Student: Which surface of the target does this antibody Fv cover?

Tutor: A largely helical face of a TubC N-terminal docking domain-containing protein from Thermoactinomyces, with hydrophobic patches among charged side chains. Every structure and binding verdict here comes from computation, not experiment.

Student: The target sequence is: MMTLDLIEKVKEIGGELRVEGNQLKYRLPSGSERLVELIREKKMAIVTALTRPLIKNDEDYMNILRKLYVLARRIEAGEESLLKEYDELERLVLLYQGLI

The starting Fv, numbered sequentially along each chain, is: VH: QVQLPESGPRLVKPSETLSLTCSVSGETVEGYLGIWTWIRQHPGKGLEWIGNILYRGFTFYSPSLKTRLTISIDTSKNQFYLRLNSATAADTAVYYCARFNWHARSKTFWLEVYEVWGQGTTVTVSS VL: DIVMTQSPLSLPVTPGEPASISCRSSQSLLDDDGTYLLDWYLQKPGQSPQLLIYLYFYRDSGVPDRFSGSGSGTYFTLKISRVEAEDVGVYYCMQFLQVPPTFGQGTKVEIK

Computed backbone of the complex, before any changes:
């Protein structure tokens, strides 16, 4: 089950997912242990999906790919503080591609 | 090393379909970071981006060519393709395939960011 | 589409001379992160294009330090401090701020 499907499944069963600061909080009905395990495994992807605008179309996708290229080049040139932003944008791409 | 030889007919008649193949070796076309690209170079003119195809078949096309253009990929053959319908003399060019890549950050280092280009194949559209 | 205009289109040089190529875009190439999205390529005779300068001023790996890029807004310059015979070919600027990425017409550098 990929991250976006997991988020929808949690809503369908009456659960909640929230991001508070940099932590993922969740509440699920009893008997949801498999979903809890998946939520923990996919924590970073869920946090990105809940806190960042998702890619909606090919124009958004191309814009994010361009930004990833620029970040990669700047990090190679020594701006290592950009690694966190790179990781978040990469997760947006992977979410759109259905890979996480 | 990654290599991208282009192949296909060197002569295409007007109104027919221009079809080219890029055969990829040294890397799989299934990688999610690969941007598999077609670029052409007109006689005595500069470079023109045609379009690309990404993982799972996402395509981006030049607006000027979009209505005539199809780019596709065959992962079992490790190839990607260019089809340009309704060819005219204006489509006479050297056609390159290229792989652009954003390096996925590994846990310990970046892979080098560099491009790989094919050697180019000349296609003439003429009666 | 963003139009890229290079000058000059032909640049005959004597080895050892400096060379300068300009590239002008029809709109600013400034990204919302504060950098300019312009690359420079060289196509040597009989070869495919190769990247020289990325993000308007960084040299790609293995590019000699006689090459430098500069500019801002809509105007960018590639300089060769001392042209060598191996520098002959066609130089292109390319913007990738918008789809489609677009190239300048090319500047042919050749030995007089």
């Amino acid at each position: 089950m990929m991250t976006l499907d997991l988020i929808e499944k949690v809503k369908e069963i009456g659960g909640e997912l929230r991001v508070e600061g940099n932590q993922l909080k969740y509440r699920l009905p009893s008997g949801s242990e498999r979903l809890v395990e998946l939520i923990r495994e996919k924590k970073m992807a869920i946090v990105t999906a809940l806190t960042r605008p998702l890619i909606k179309n090919d124009e958004d996708y191309m814009n994010i790919l361009r930004k990833l290229y620029v970040l990669a080049r700047r990090i190679e040139a020594g701006e290592e503080s950009l690694l966190k932003e790179y990781d978040e944008l990469e997760r947006l791409v992977l979410l759109y591609q259905g890979l996480i | 090393q990654v290599q991208l030889p282009e192949s296909g007919p060197r002569l295409v008649k007007p109104s027919e379909t221009l079809s080219l193949t890029c055969s990829v070796s040294g890397e799989t076309v299934e990688g999610y970071l690969g941007i598999w690209t077609w670029i052409r170079q007109h006689p005595g003119k500069g470079l023109e981006w045609i379009g690309n195809i990404l993982y799972r078949g996402f395509t981006f096309y030049s607006p000027s060519l979009k209505t005539r253009l199809t780019i596709s990929i065959d992962t079992s053959k490790n190839q990607f393709y260019l089809r340009l319908n309704s060819a005219t003399a204006a489509d006479t060019a050297v056609y390159y395939c290229a792989r652009f890549n954003w390096h996925a950050r590994s846990k310990t280092f970046w892979l080098e960011v560099y491009e790989v280009w094919g050697q180019g194949t000349t296609v003439t559209v003429s009666s | 589409d963003i139009v890229m205009t290079q000058s000059p289109l032909s640049l005959p040089v004597t080895p050892g001379e400096p060379a300068s190529i300009s590239c002008r875009s029809s709109q600013s190439l400034l990204d919302d992160d504060g950098t300019y999205l312009l690359d420079w390529y060289l196509q040597k005779p009989g070869q495919s294009p190769q990247l020289l300068i990325y993000l308007y001023f960084y040299r790609d790996s293995g590019v000699p330090d006689r090459f430098s890029g500069s500019g801002s807004g809509t105007y960018f310059t590639l300089k060769i401090s001392r042209v060598e015979a191996e520098d002959v070919g066609v130089y292109y600027c390319m913007q990738f701020l918008q789809v489609p990425p677009t190239f300048g017409q090319g500047t042919k550098v050749e030995i007089k």

Which way do heavy-chain L111R and light-chain L55R and D60E together move binding?

Tutor: Sharply downward, by prediction, with no reliable pose. Originally, heavy-chain L111 grazes target E76, while light-chain L55 rests on target V70 and D60 pairs with target R73. Adding arginines near this basic stretch may be unfavorable, but no substitution is isolated.

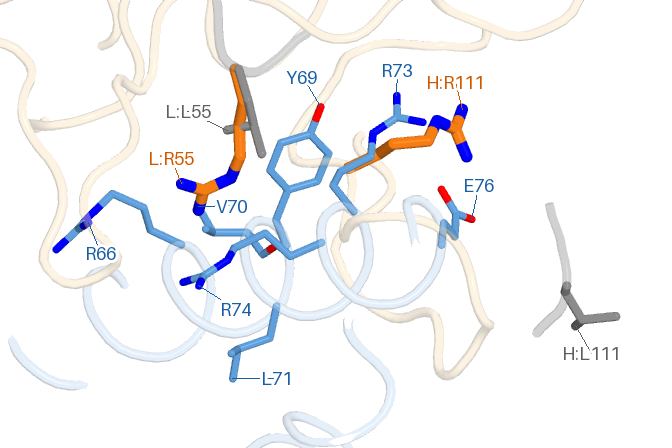
Light-chain L55R and heavy-chain L111R, overlaid on the parent pose near target V70, R73 and E76, with old side chains gray, new ones orange and target residues blue. The close-ups each come from a single predicted structure, whose polar contacts are dashed; the discussion ignores those that don't recur across predictions.

Student: Would light-chain F96A be preferred over the parent sequence?

Tutor: No, the parent is predicted to bind far better. The ring lies against target R66 and Y69, and with alanine no dependable pose emerges, suggesting that its bulk anchors the interface.

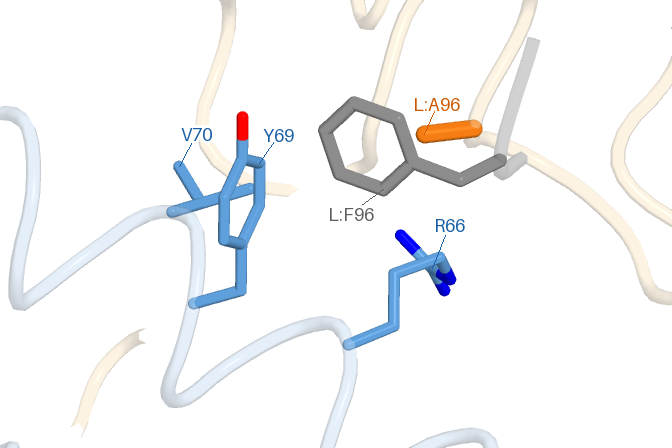
Light-chain F96A beside target R66, Y69 and V70.

Student: Is binding better after heavy-chain Y32R?

Tutor: Not better; about unchanged in the model. Arginine keeps tyrosine's packing on target L94 and L99, trading a hydrogen bond to E90 for a backbone one with Q97.

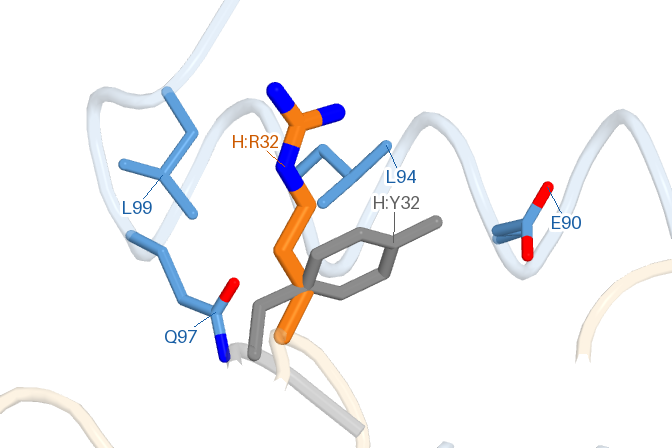
Heavy-chain Y32R among target E90, L94, Q97 and L99.

Student: Does heavy-chain W110E enhance binding?

Tutor: Yes, predicted binding improves, and this becomes the parent sequence. Tryptophan packs against target I75, whereas glutamate only brushes E76, which hardly explains a gain. Shifts elsewhere may matter: heavy-chain Y32 and R56 gain hydrogen bonds to target Y61 and Q97, although heavy-chain R105 loses its salt bridge to target D87.

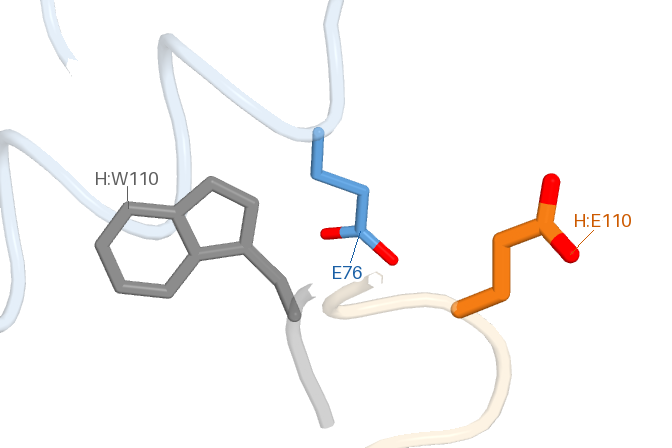
Heavy-chain W110E near target E76, with the old binder overlaid on the new pose.

Student: What is expected from light-chain D31Y?

Tutor: Binding likely comparable to the parent, which stays. Aspartate has no lasting contact in this parent, while tyrosine reaches target R66, K67 and V70. Losses elsewhere, including heavy-chain K107's salt bridge to target E90, may offset that.

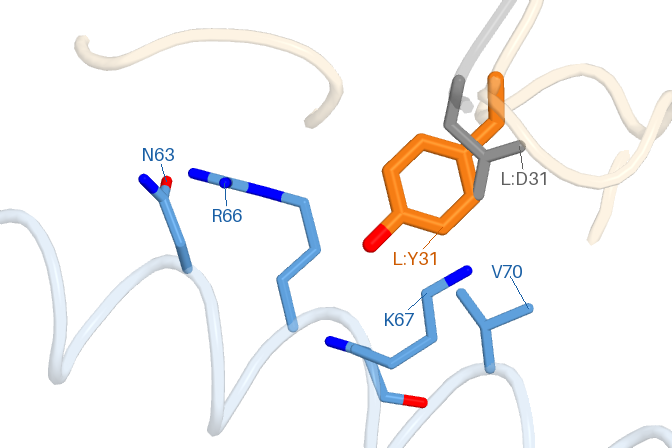
Light-chain D31Y beside target R66, K67 and V70.

Student: Where do heavy-chain F58W and F60V take binding?

Tutor: Downward, the model says. Tryptophan keeps target Y61 and Y96, and valine keeps M62, but both lose the phenylalanines' packing on target D58. Either could be responsible.

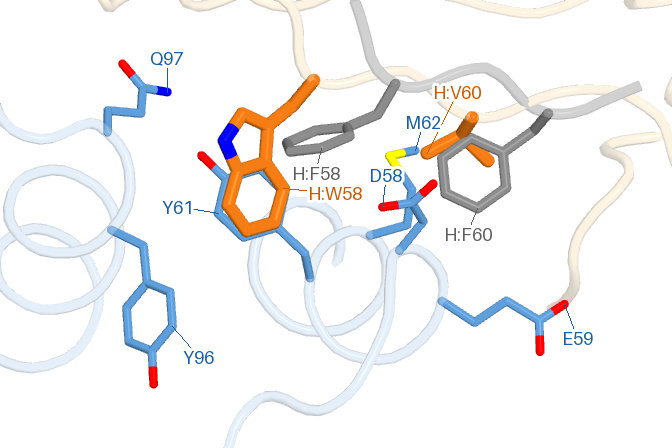
Heavy-chain F58W and F60V near target D58, Y61, M62 and Y96.

Student: Would heavy-chain Y114S be preferred?

Tutor: No; neither it nor the parent is predicted to bind better. Serine gives up packing on target Y69, R73 and E76, plus a hydrogen bond to E76. Heavy-chain N101 and H103 pick up nearby contacts, perhaps compensating.

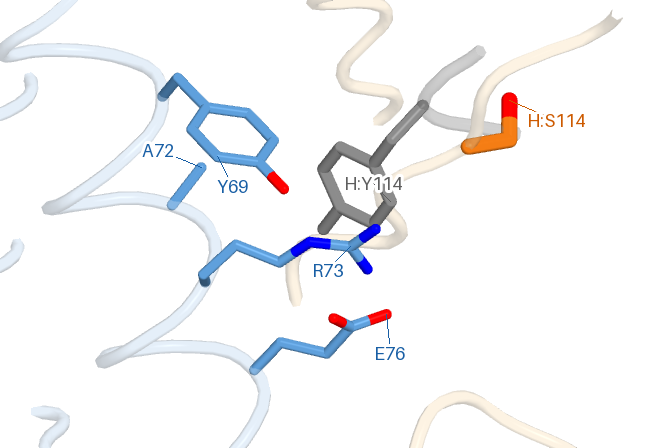
Heavy-chain Y114S facing target Y69, R73 and E76.

Student: Is binding better after heavy-chain L33V and F60N with light-chain Y54S?

Tutor: No, it is computed to be worse. Heavy-chain position 33 loses only glancing contacts, but 60 goes from covering target D58 and M62 to skimming M62. The light-chain serine replaces packing on target R73 with a hydrogen bond. Reduced nonpolar contact is a plausible cause.

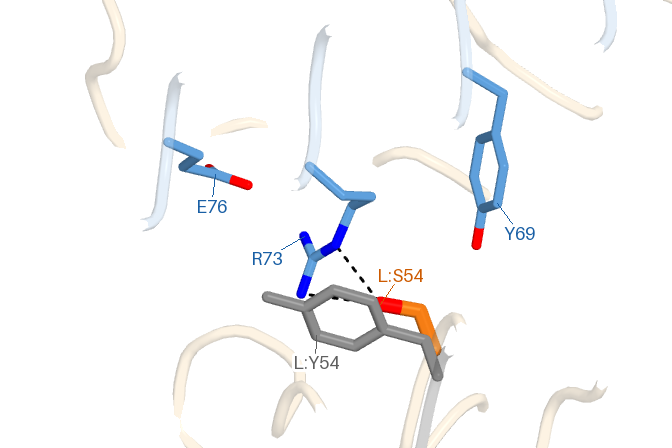
Light-chain Y54S near target Y69, R73 and E76.

Student: Do heavy-chain L33Q and K107Q with light-chain Y54F enhance binding?

Tutor: No, they reduce predicted binding. Phenylalanine still leans on target R73, but neither glutamine holds a contact. Heavy-chain K107's salt bridges to target D87 and E90 disappear, as does heavy-chain Y32's hold on E90, so that acidic patch may matter.

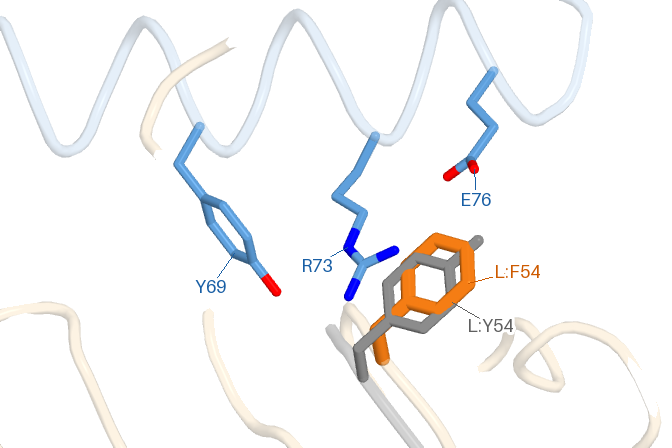
Light-chain Y54F near target Y69, R73 and E76.

Student: What is the forecast for heavy-chain N52K and R56Q with light-chain Y54E?

Tutor: Binding is likely much impaired, and no trustworthy pose remains. In the parent, the asparagine grazes target M62, the arginine hydrogen-bonds to Q97 and the tyrosine packs against R73. Three simultaneous charge changes leave the cause unresolved.

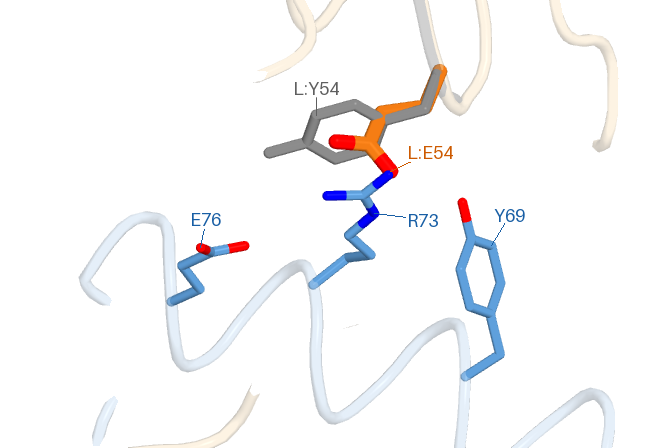
Light-chain Y54E, overlaid on the parent pose near target Y69, R73 and E76.

Student: In which direction do heavy-chain F58T and F109G move binding?

Tutor: Upward in the prediction, so both join the parent sequence. Threonine keeps target D58 but releases Y61 and Y96; glycine abandons target A72, I75, L83 and Y86. Meanwhile, heavy-chain H103 gains packing on target Y86, and heavy-chain R105 regains target D87. Removing bulk may let the loops settle differently.

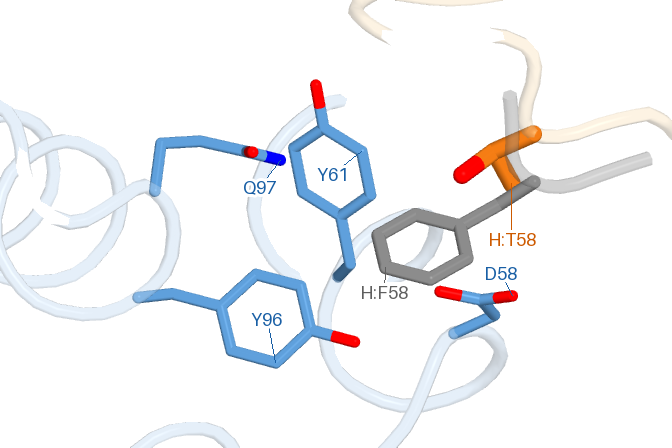
Heavy-chain F58T near target D58, Y61 and Y96.

Student: Would heavy-chain R105H with L111V be preferred?

Tutor: No, the model strongly favors the parent. Histidine, shorter and mostly neutral, loses the salt bridge to target D87. Leucine now sits on target A72, I75 and Y86, and valine misses I75.

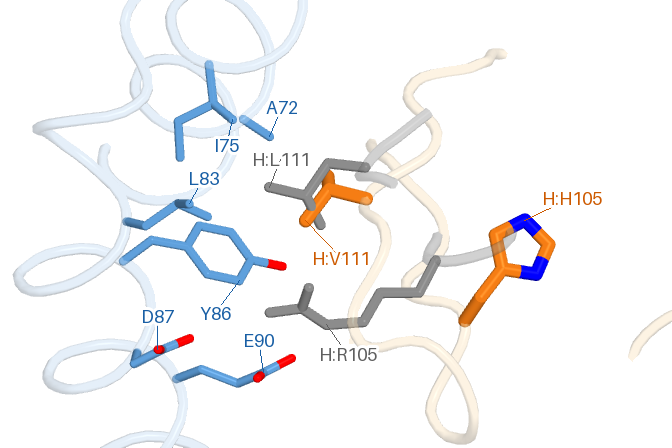
Heavy-chain R105H and L111V near target A72, I75, Y86 and D87.

Student: Is binding better after heavy-chain H103E and L111S with light-chain D32E?

Tutor: No, it is predicted to be far worse. Heavy-chain 103 and 111 largely withdraw from target A72 and Y86, losing a hydrogen bond to Y86, while the light-chain glutamate preserves the salt bridge to target K67. Polar replacements probably suit that hydrophobic patch poorly.

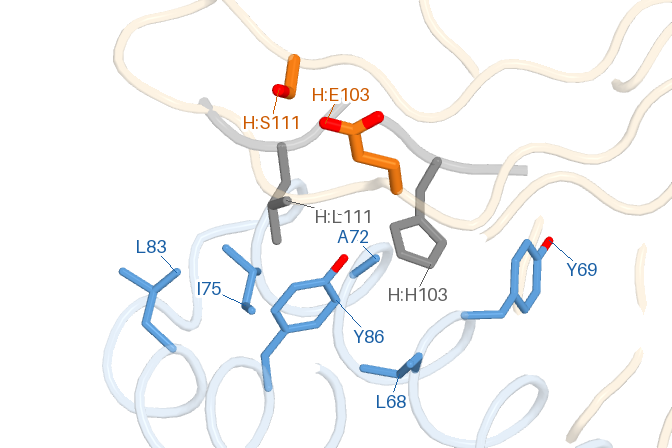
Heavy-chain H103E and L111S near target A72, I75 and Y86.

Student: Does heavy-chain F60T enhance binding?

Tutor: No, modelled binding falls. The ring spans target D58 and M62, whereas threonine scarcely reaches M62. This lone substitution suggests that size matters here, consistent with the earlier valine and asparagine variants.

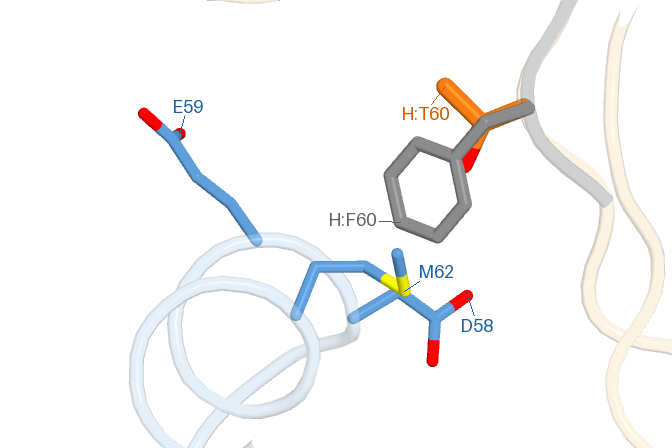
Heavy-chain F60T beside target D58, E59 and M62.

Student: What is expected from heavy-chain R105H alone?

Tutor: Binding likely far below the parent's. The bridge to target D87 goes, as does heavy-chain H103's packing on target Y86, so this substitution could account for the earlier drop alongside L111V. Yet heavy-chain W110E fared well despite losing that bridge, so arginine may also support the loop's shape.

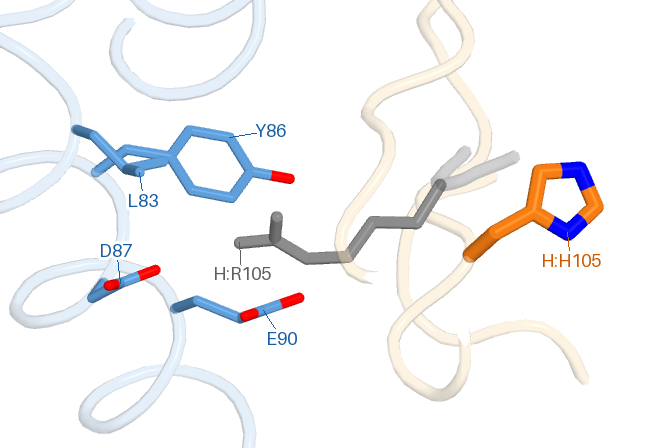
Heavy-chain R105H near target Y86, D87 and E90.

Student: Which way do heavy-chain Y32V and L111V move binding?

Tutor: It stays about put in the prediction, so the parent remains. The first valine loses target E90 and L94 but keeps V93, L99 and the backbone hydrogen bond with Y61, adding Q97. The second keeps target A72 and Y86 without I75. Smaller hydrophobic residues apparently suffice.

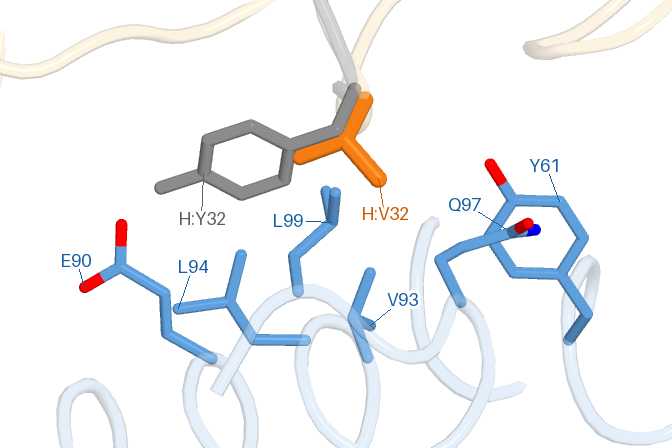
Heavy-chain Y32V near target Y61, V93, Q97 and L99.

Student: Would heavy-chain W102F and S106R with light-chain D60E be preferred?

Tutor: Yes, this variant is predicted to bind better and is kept. Neither heavy-chain position touches the target steadily before or after, and glutamate preserves aspartate's salt bridge to target R73. The contacts do not explain the gain.

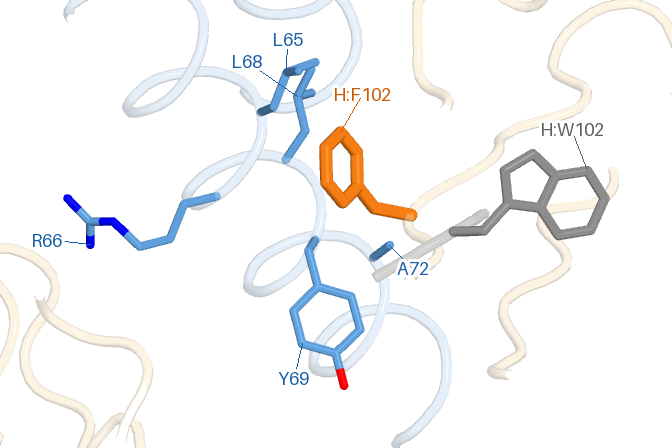
Heavy-chain W102F near target L65, L68, Y69 and A72.

Student: Which design is best overall?

Tutor: That one, carrying heavy-chain F58T, W102F, S106R, F109G and W110E with light-chain D60E. It has a confident modelled interface and is predicted to bind far better than the start.

Its sequence is: VH: QVQLPESGPRLVKPSETLSLTCSVSGETVEGYLGIWTWIRQHPGKGLEWIGNILYRGTTFYSPSLKTRLTISIDTSKNQFYLRLNSATAADTAVYYCARFNFHARRKTGELEVYEVWGQGTTVTVSS VL: DIVMTQSPLSLPVTPGEPASISCRSSQSLLDDDGTYLLDWYLQKPGQSPQLLIYLYFYRESGVPDRFSGSGSGTYFTLKISRVEAEDVGVYYCMQFLQVPPTFGQGTKVEIK

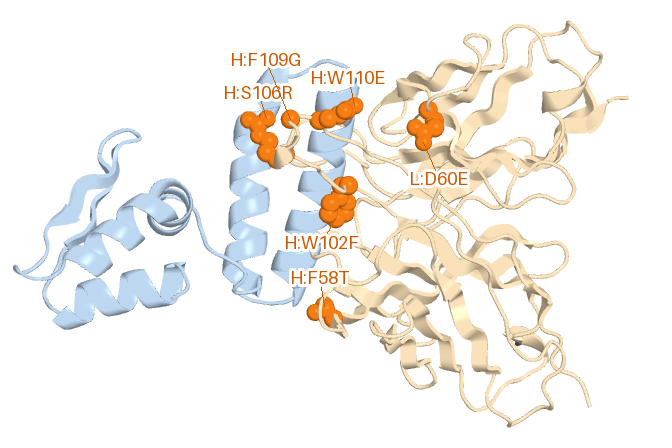
The final complex, with target pale blue, binder pale orange and side chains differing from the start as orange spheres.

Student: What does this target want from a binder?

Tutor: The predictions favor aromatic rings at light-chain 96, against target R66 and Y69, and heavy-chain 60, over target D58 and M62. They favor arginine over histidine at heavy-chain 105, although its bridge to target D87 is absent from the final model.

Less directly, they support leucine or valine at heavy-chain 111 against target A72 and Y86, and acidic residues at light-chain 32 and 60 facing target K67 and R73. Heavy-chain 32 packs on target L99 with tyrosine, arginine or valine.

Avoid shrinking the two aromatic anchors or putting polar residues at heavy-chain 111, though the latter only appear in combinations. Bulk is not always useful: the favored design sheds rings at heavy-chain 58, 109 and 110.